# A nanobody against a Corynebacterium kutscheri regulator

Target, a putative transcriptional regulator or one domain of it: MRMYEDNDINNTLFNEEVVSAASEVFSMLADITRIKIILALSTHGELAVGTLAKVVNRRPPSVSQHLAKMRMLRIVLSRQEGTTVYYRLADEHASALVREALHQAEHTLIETSQIPGHHIGDQ

Starting nanobody, numbered sequentially along the chain: QVQLVESGGGLVQAGGSLRLSCAASGSTSGIIAMGWYRQAPGKQRELVAAINSEGTTYYADSVKGRFTLSRDNAKNTVYLQMNSLKPEDTAVYYCNVVSYLGYWGQGTQVTVSS

Computed backbone of the complex, before any changes:
Amino acid sequence: MRMYEDNDINNTLFNEEVVSAASEVFSMLADITRIKIILALSTHGELAVGTLAKVVNRRPPSVSQHLAKMRMLRIVLSRQEGTTVYYRLADEHASALVREALHQAEHTLIETSQIPGHHIGDQ
Amino acid sequence: QVQLVESGGGLVQAGGSLRLSCAASGSTSGIIAMGWYRQAPGKQRELVAAINSEGTTYYADSVKGRFTLSRDNAKNTVYLQMNSLKPEDTAVYYCNVVSYLGYWGQGTQVTVSS
Repeated sequence: MRMYEDNDINNTLFNEEVVSAASEVFSMLADITRIKIILALSTHGELAVGTLAKVVNRRPPSVSQHLAKMRMLRIVLSRQEGTTVYYRLADEHASALVREALHQAEHTLIETSQIPGHHIGDQ
Repeated sequence: QVQLVESGGGLVQAGGSLRLSCAASGSTSGIIAMGWYRQAPGKQRELVAAINSEGTTYYADSVKGRFTLSRDNAKNTVYLQMNSLKPEDTAVYYCNVVSYLGYWGQGTQVTVSS
């Protein structure tokens, strides 16, 4: 177990290199197709580009471009088997972030779908 | 804020070569990956080559084997060596961080005549 010192806490909170890199991660996740790709891979494990394209209803070259970008940030990993390339999530972080964003979005949509003008939380 | 400046474009005959440069300045700490995009008239911008901090590279199928990325860390510069150029490679070439931070430079025009 590591002991935190006051100095370490201050440095950890505002490590500008890490904060900048995290901004790039959020920018990568801010795309409808890439969100769908992450959810598909989270559900099915490992999928080929052609299968992903069908699942997210996009053309294979477009999906390949998305996967290439995601791989550069190590959000996905690739594996080649013959002429087919398969992708999987590198770990749980991207899917966890996407699922939290979806939970927040669902809360917002439930609020806006209620009777107009009826806002109990405004108090 | 990071600034990226593209250079090295020009007019070249099919089969020729060009070397593009992308010089980064400003807040370059934390950049995970840099890439070259291109946009031909009436087409969407596409990623053609990228390299990340670990040295992993990507090349689009249309340029694989003909284009090569390299990086000079001392100069904070990424280069795109383009060989065996085809008229289909004619486009404005842009460099950017792969995650795209919401802005593009002017780019550098590459024109390949037949």

The site comprised a helical stretch of the target from E17 to M28, another from Q65 to L73, and the loop residue R74. The nanobody's CDR1 lay against the first stretch, CDR2 and some framework residues against the second, and CDR3 reached both. All structures and outcomes here were predictions, with no affinity measurements behind them.

## CDR3 and CDR2 around target S27 and R74

The first variant was Y100Q/L101F in CDR3, where Y100 grazed target S27 and L101 grazed E24 and S27. It was predicted to impair binding severely and could not be placed reliably on the target. Such faint original contacts did not explain the loss.

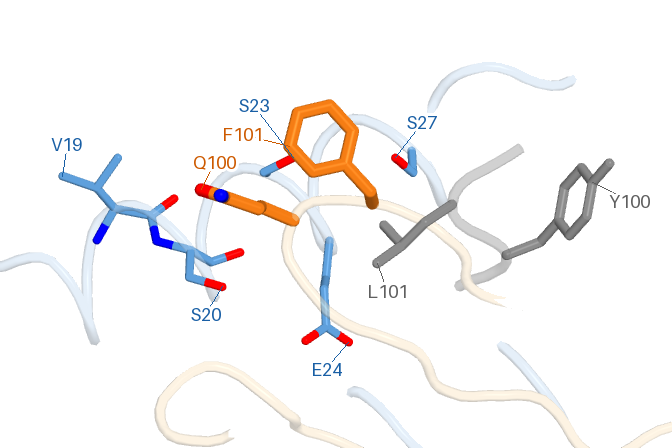
Y100Q/L101F overlaid on the earlier pose near target E24 and S27, with old side chains gray, new ones orange and target residues blue. Throughout, dashed lines are the polar contacts of just the one model drawn; the text counts only contacts that most of the models share.

E54W replaced a CDR2 glutamate that lay against target R74 and formed a salt bridge with it. The mutation was expected to enhance affinity and was carried forward. W54 still packed on R74, and its broad indole probably offered the arginine more than an exposed salt bridge had.

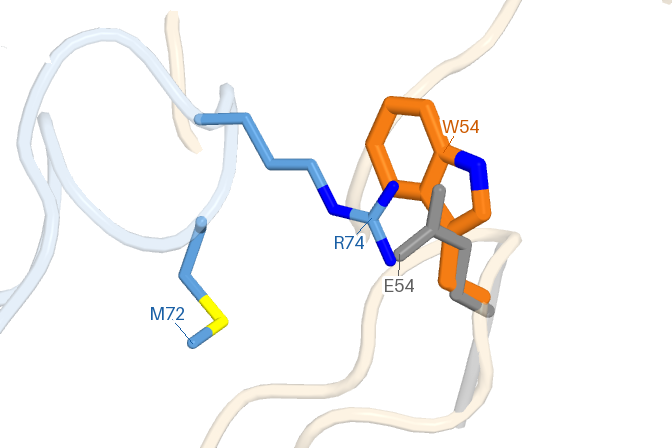
E54W beside target M72 and R74.

Next came G30S/N52V/Y58I. G30 in CDR1 skimmed target E17, S20, A21 and E24. In CDR2, N52 lay on M72 and hydrogen-bonded to its backbone, while Y58 bonded to Q65 and covered A68 and M72. The calculation strongly disfavored the variant and found no dependable pose. Valine and isoleucine lack hydrogen-bonding side chains, a plausible cause, although no mutation was isolated here.

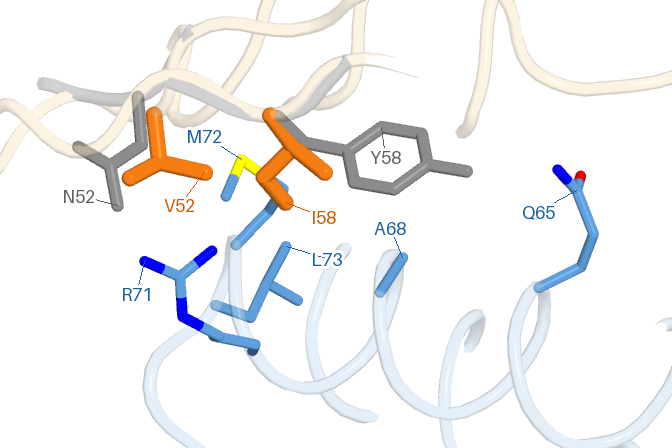
N52V and Y58I overlaid on the earlier pose near target Q65, A68 and M72.

T56E/S99G/Y100S altered both loops. T56 had rested on target M72, S99 had packed against and hydrogen-bonded to E24, and Y100 had no lasting contact. The combination was predicted to strengthen binding and became the best design so far. E56 formed a salt bridge with R74, the G99 backbone bonded to S27, and S100 brushed S27. Binder V98 also traded M72 for L73. Charge pairing and a more pliable CDR3 may each have contributed.

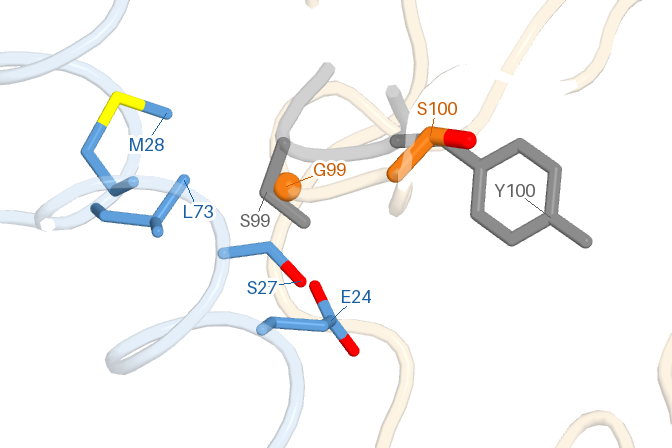
S99G and Y100S near target E24, S27, M28 and L73.

W54E/G99S restored two starting residues, replacing the tryptophan on target R74 and the glycine bonded to S27. This was expected to hurt considerably. The pose shifted, and E54 paired with R74 while E56 lost that salt bridge. S99 found no stable partner, and binder V97 left E24. The glutamates may have competed for the arginine, but the CDR3 change could also have mattered.

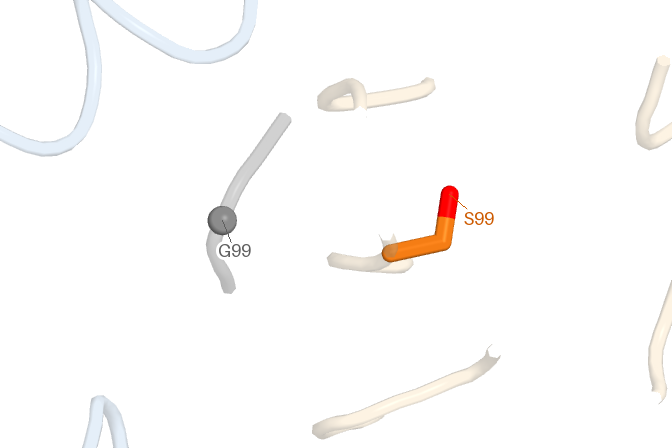
G99S with the old binder overlaid on the new pose and no target residue near enough to draw.

## The CDR2 face over target Q65 to R74

In T57N/Y58L/G99L, the outgoing T57 had a backbone hydrogen bond to target R71, Y58 engaged Q65 and A68, and the G99 backbone bonded to S27. Binding was predicted to weaken sharply, and no trustworthy complex emerged. Losing the ring at 58 or crowding position 99 were both possible causes.

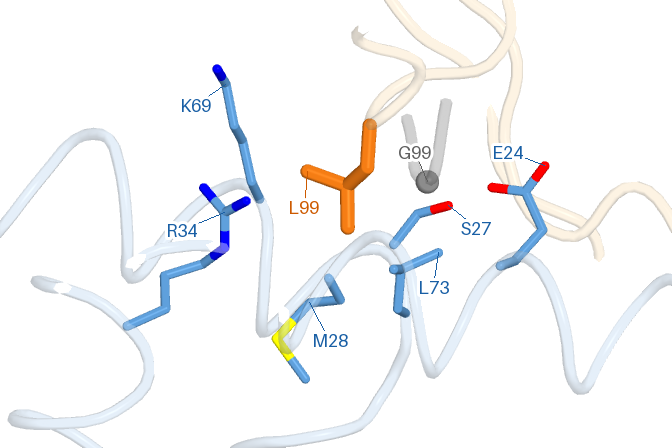
G99L among target E24, S27, M28 and L73.

G30F/Y58F enlarged the glycine skimming the first target helix and removed the hydroxyl from the tyrosine at Q65 and A68. Predicted binding was essentially unchanged, and the variant was set aside. F30 lay on E17 and A21 with a backbone bond to S20, and F58 covered A68 and M72. The hydrogen bonds from 58 to Q65 and from G99 to S27 disappeared, perhaps offsetting the added packing.

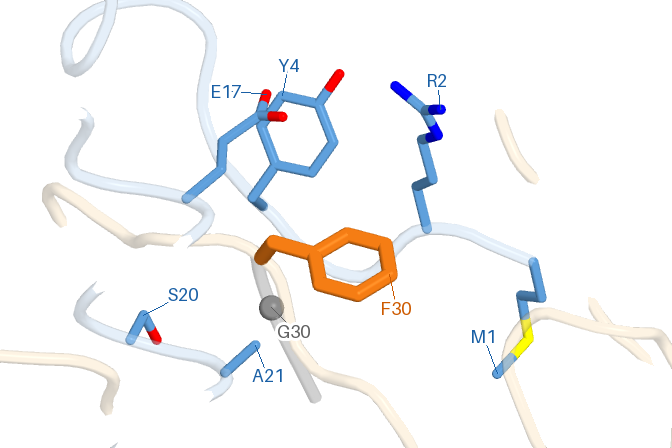
G30F near target E17, S20 and A21.

W54E was then made alone, removing the indole from target R74. It was expected to reduce affinity. E54 hardly reached the arginine, which supported the idea that this position was better used for aromatic packing than for another negative charge beside E56.

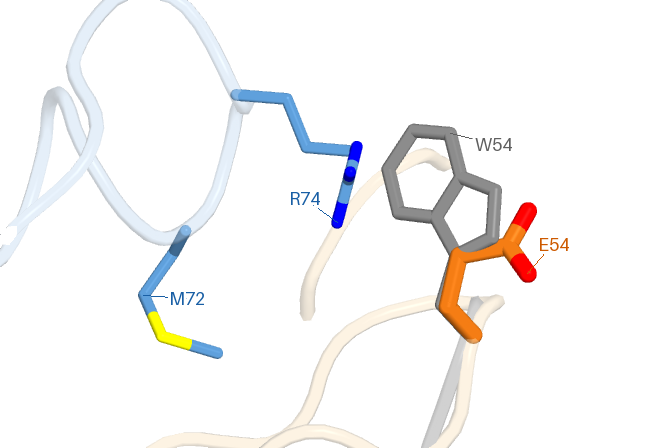
W54E beside target M72 and R74.

A50Y/E56A/S100H changed an alanine against target M72, the glutamate paired with R74, and a serine just touching S27. The calculation heavily disfavored it, leaving its placement uncertain. Tyrosine may have crowded M72, and alanine could not keep the salt bridge, but their effects could not be separated.

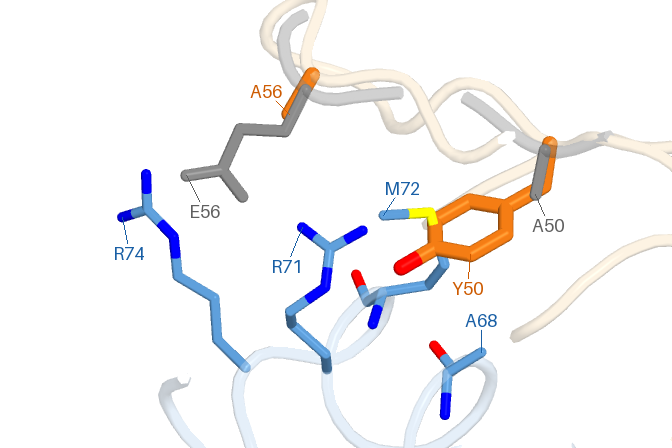
A50Y and E56A overlaid on the earlier pose near target M72 and R74.

Y58I alone replaced the tyrosine that bonded to target Q65 and rested on A68. It was predicted to impair binding greatly. I58 packed on A68 and M72, yet the backbone hydrogen bonds from binder L47 to Q65 and from T57 to R71 were lost. Since phenylalanine had been tolerated, the likely problem was shape: a branched side chain may have seated this face less well than a flat ring.

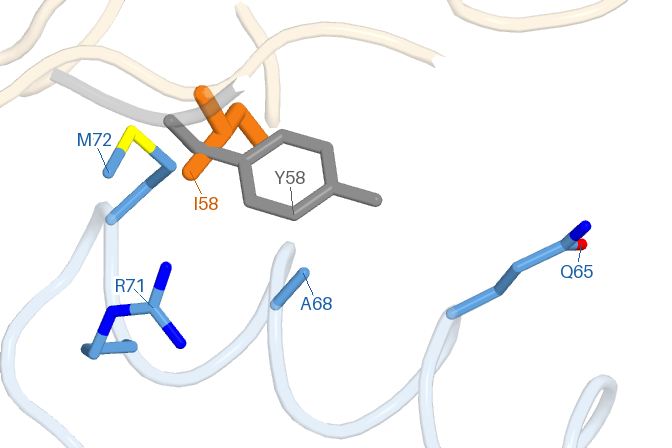
Y58I near target Q65, A68, R71 and M72.

N52L exchanged the asparagine that lay on target M72 and bonded to its backbone. A large drop in affinity was expected, and the model settled on no reliable pose. Leucine is similar in size but lacks the amide, so it probably left the target backbone without its polar partner. N52V would have had the same shortcoming.

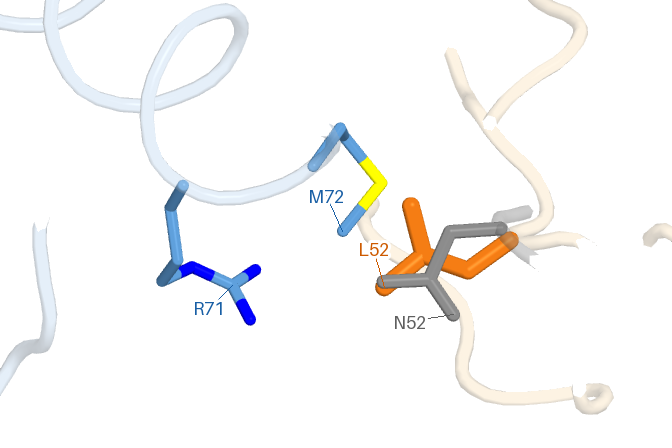
N52L overlaid on the earlier pose beside target R71 and M72.

A50L enlarged the alanine that also contacted target M72. This was predicted to weaken binding drastically, again without a credible complex. Leucine ordinarily suits a methionine neighbor, so lack of room was the likely cause, consistent with the variant carrying A50Y.

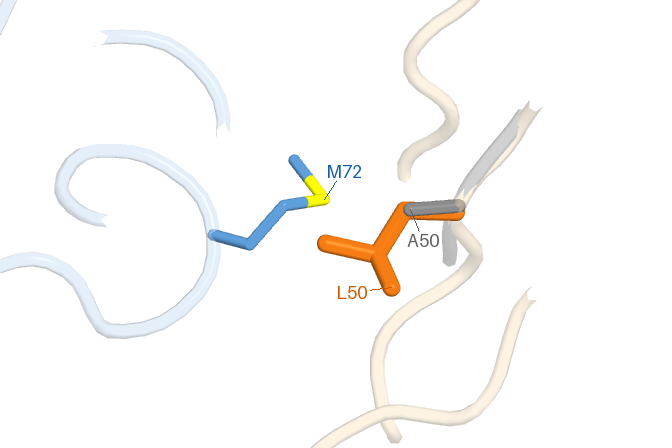
A50L overlaid on the earlier pose beside target M72.

Y58F/L101G changed the tyrosine at target Q65 and A68 together with a CDR3 leucine that by then packed on S27. The pair was predicted to improve binding and became the best design so far. F58 stayed on A68 without bonding to Q65, G101 only brushed S27, and G99 lost its bond to S27. The contacts did not explain the gain. Glycine may have relaxed the loop, but neither mutation was tried alone.

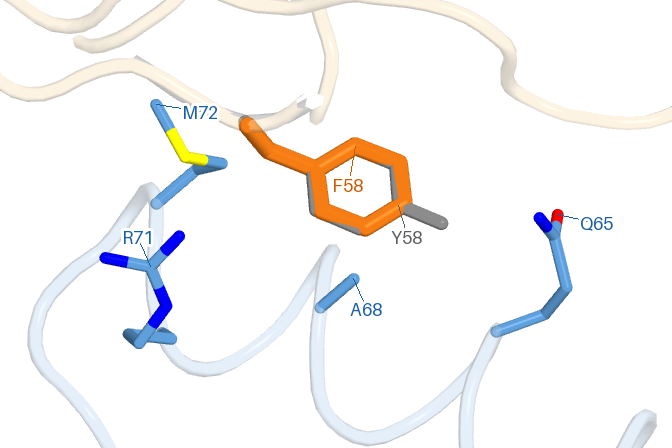
Y58F near target Q65, A68, R71 and M72.

## CDR1 along target E17 to E24, with CDR2

S29G removed a CDR1 side chain that rested on target E17. Expected affinity stayed about the same, so serine was retained. G29 scarcely touched E17, suggesting that this peripheral contact contributed little.

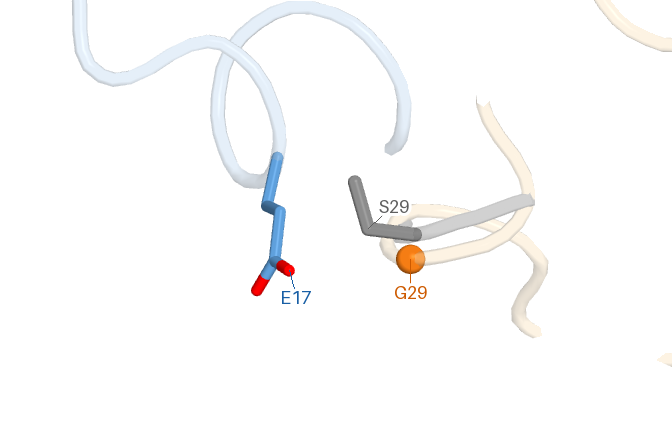
S29G beside target E17.

I31N/F58L replaced an isoleucine that grazed target E24 and the ring on A68. The variant was strongly disfavored by the calculation and had no convincing pose. That fitted the other aliphatic replacements at 58, although I31N might also have disturbed CDR1.

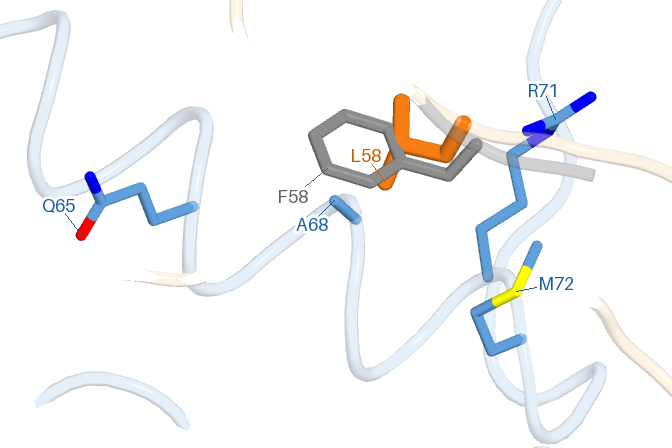
F58L near target Q65, A68, R71 and M72.

I32L altered a residue that packed on target A21, E24 and L73 and bonded to E24 through its backbone. It was predicted to make little difference and was not adopted. L32 kept all these contacts, so the space between the helices apparently accepted either isomer.

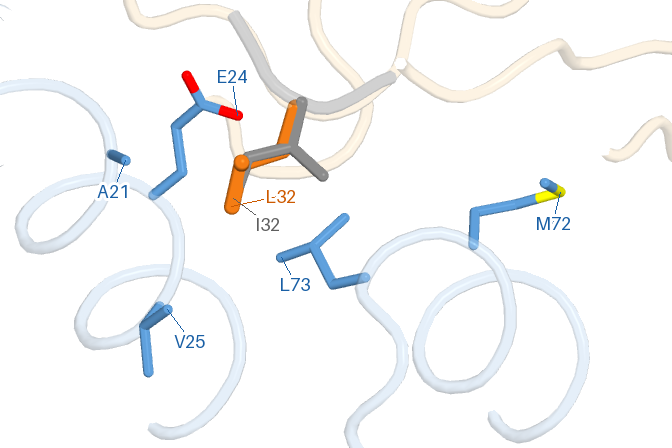
I32L among target A21, E24 and L73.

I32V/N52Y/W54Y shortened that same isoleucine and put tyrosines in place of the asparagine bonded to target M72 and the tryptophan on R74. It was expected to hurt badly, and its binding geometry was unresolved. Given the result for N52L, losing the asparagine was a likely cause, though the other mutations may have added to it.

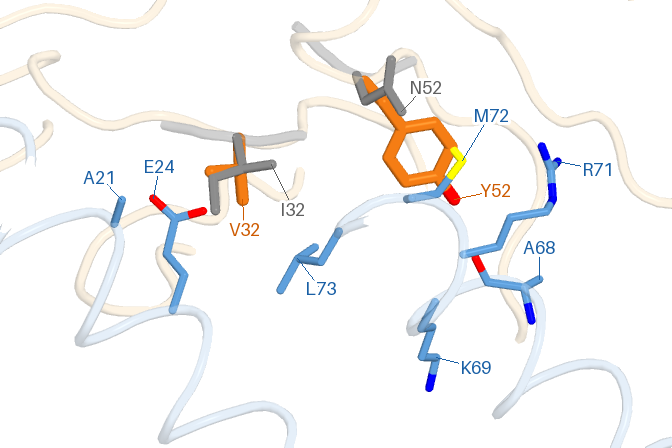
I32V and N52Y overlaid on the earlier pose near target A21, E24, M72 and L73.

## The interface as a whole

The best design overall carried E54W/T56E/Y58F/S99G/Y100S/L101G. Its interface was modelled with confidence, and it was predicted to bind far better than the starting nanobody.

Final sequence: QVQLVESGGGLVQAGGSLRLSCAASGSTSGIIAMGWYRQAPGKQRELVAAINSWGETFYADSVKGRFTLSRDNAKNTVYLQMNSLKPEDTAVYYCNVVGSGGYWGQGTQVTVSS

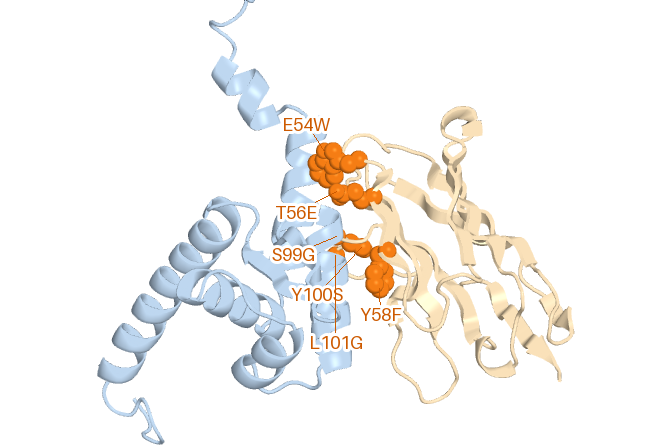
The final complex, with the target pale blue, the binder pale orange and side chains that differ from the start as orange spheres.

The predictions favored a close fit around target M72, with a small alanine at binder position 50 and a hydrogen-bonding asparagine at 52. At target R74 they favored tryptophan at 54, accompanied by glutamate at 56. Over A68, position 58 needed an aromatic ring, with the hydroxyl dispensable, while the backbones of binder L47 and T57 bonded to Q65 and R71.

Isoleucine or leucine at 32 suited the patch formed by target A21, E24 and L73. Binder A33, V97 and V98 supplied further packing but were never varied. Small residues at 99 to 101 were favored, though only in combinations, and position 29 mattered little. The calculations argued against bulk at 50, loss of the amide at 52, a return to glutamate at 54, and branched aliphatic side chains at 58.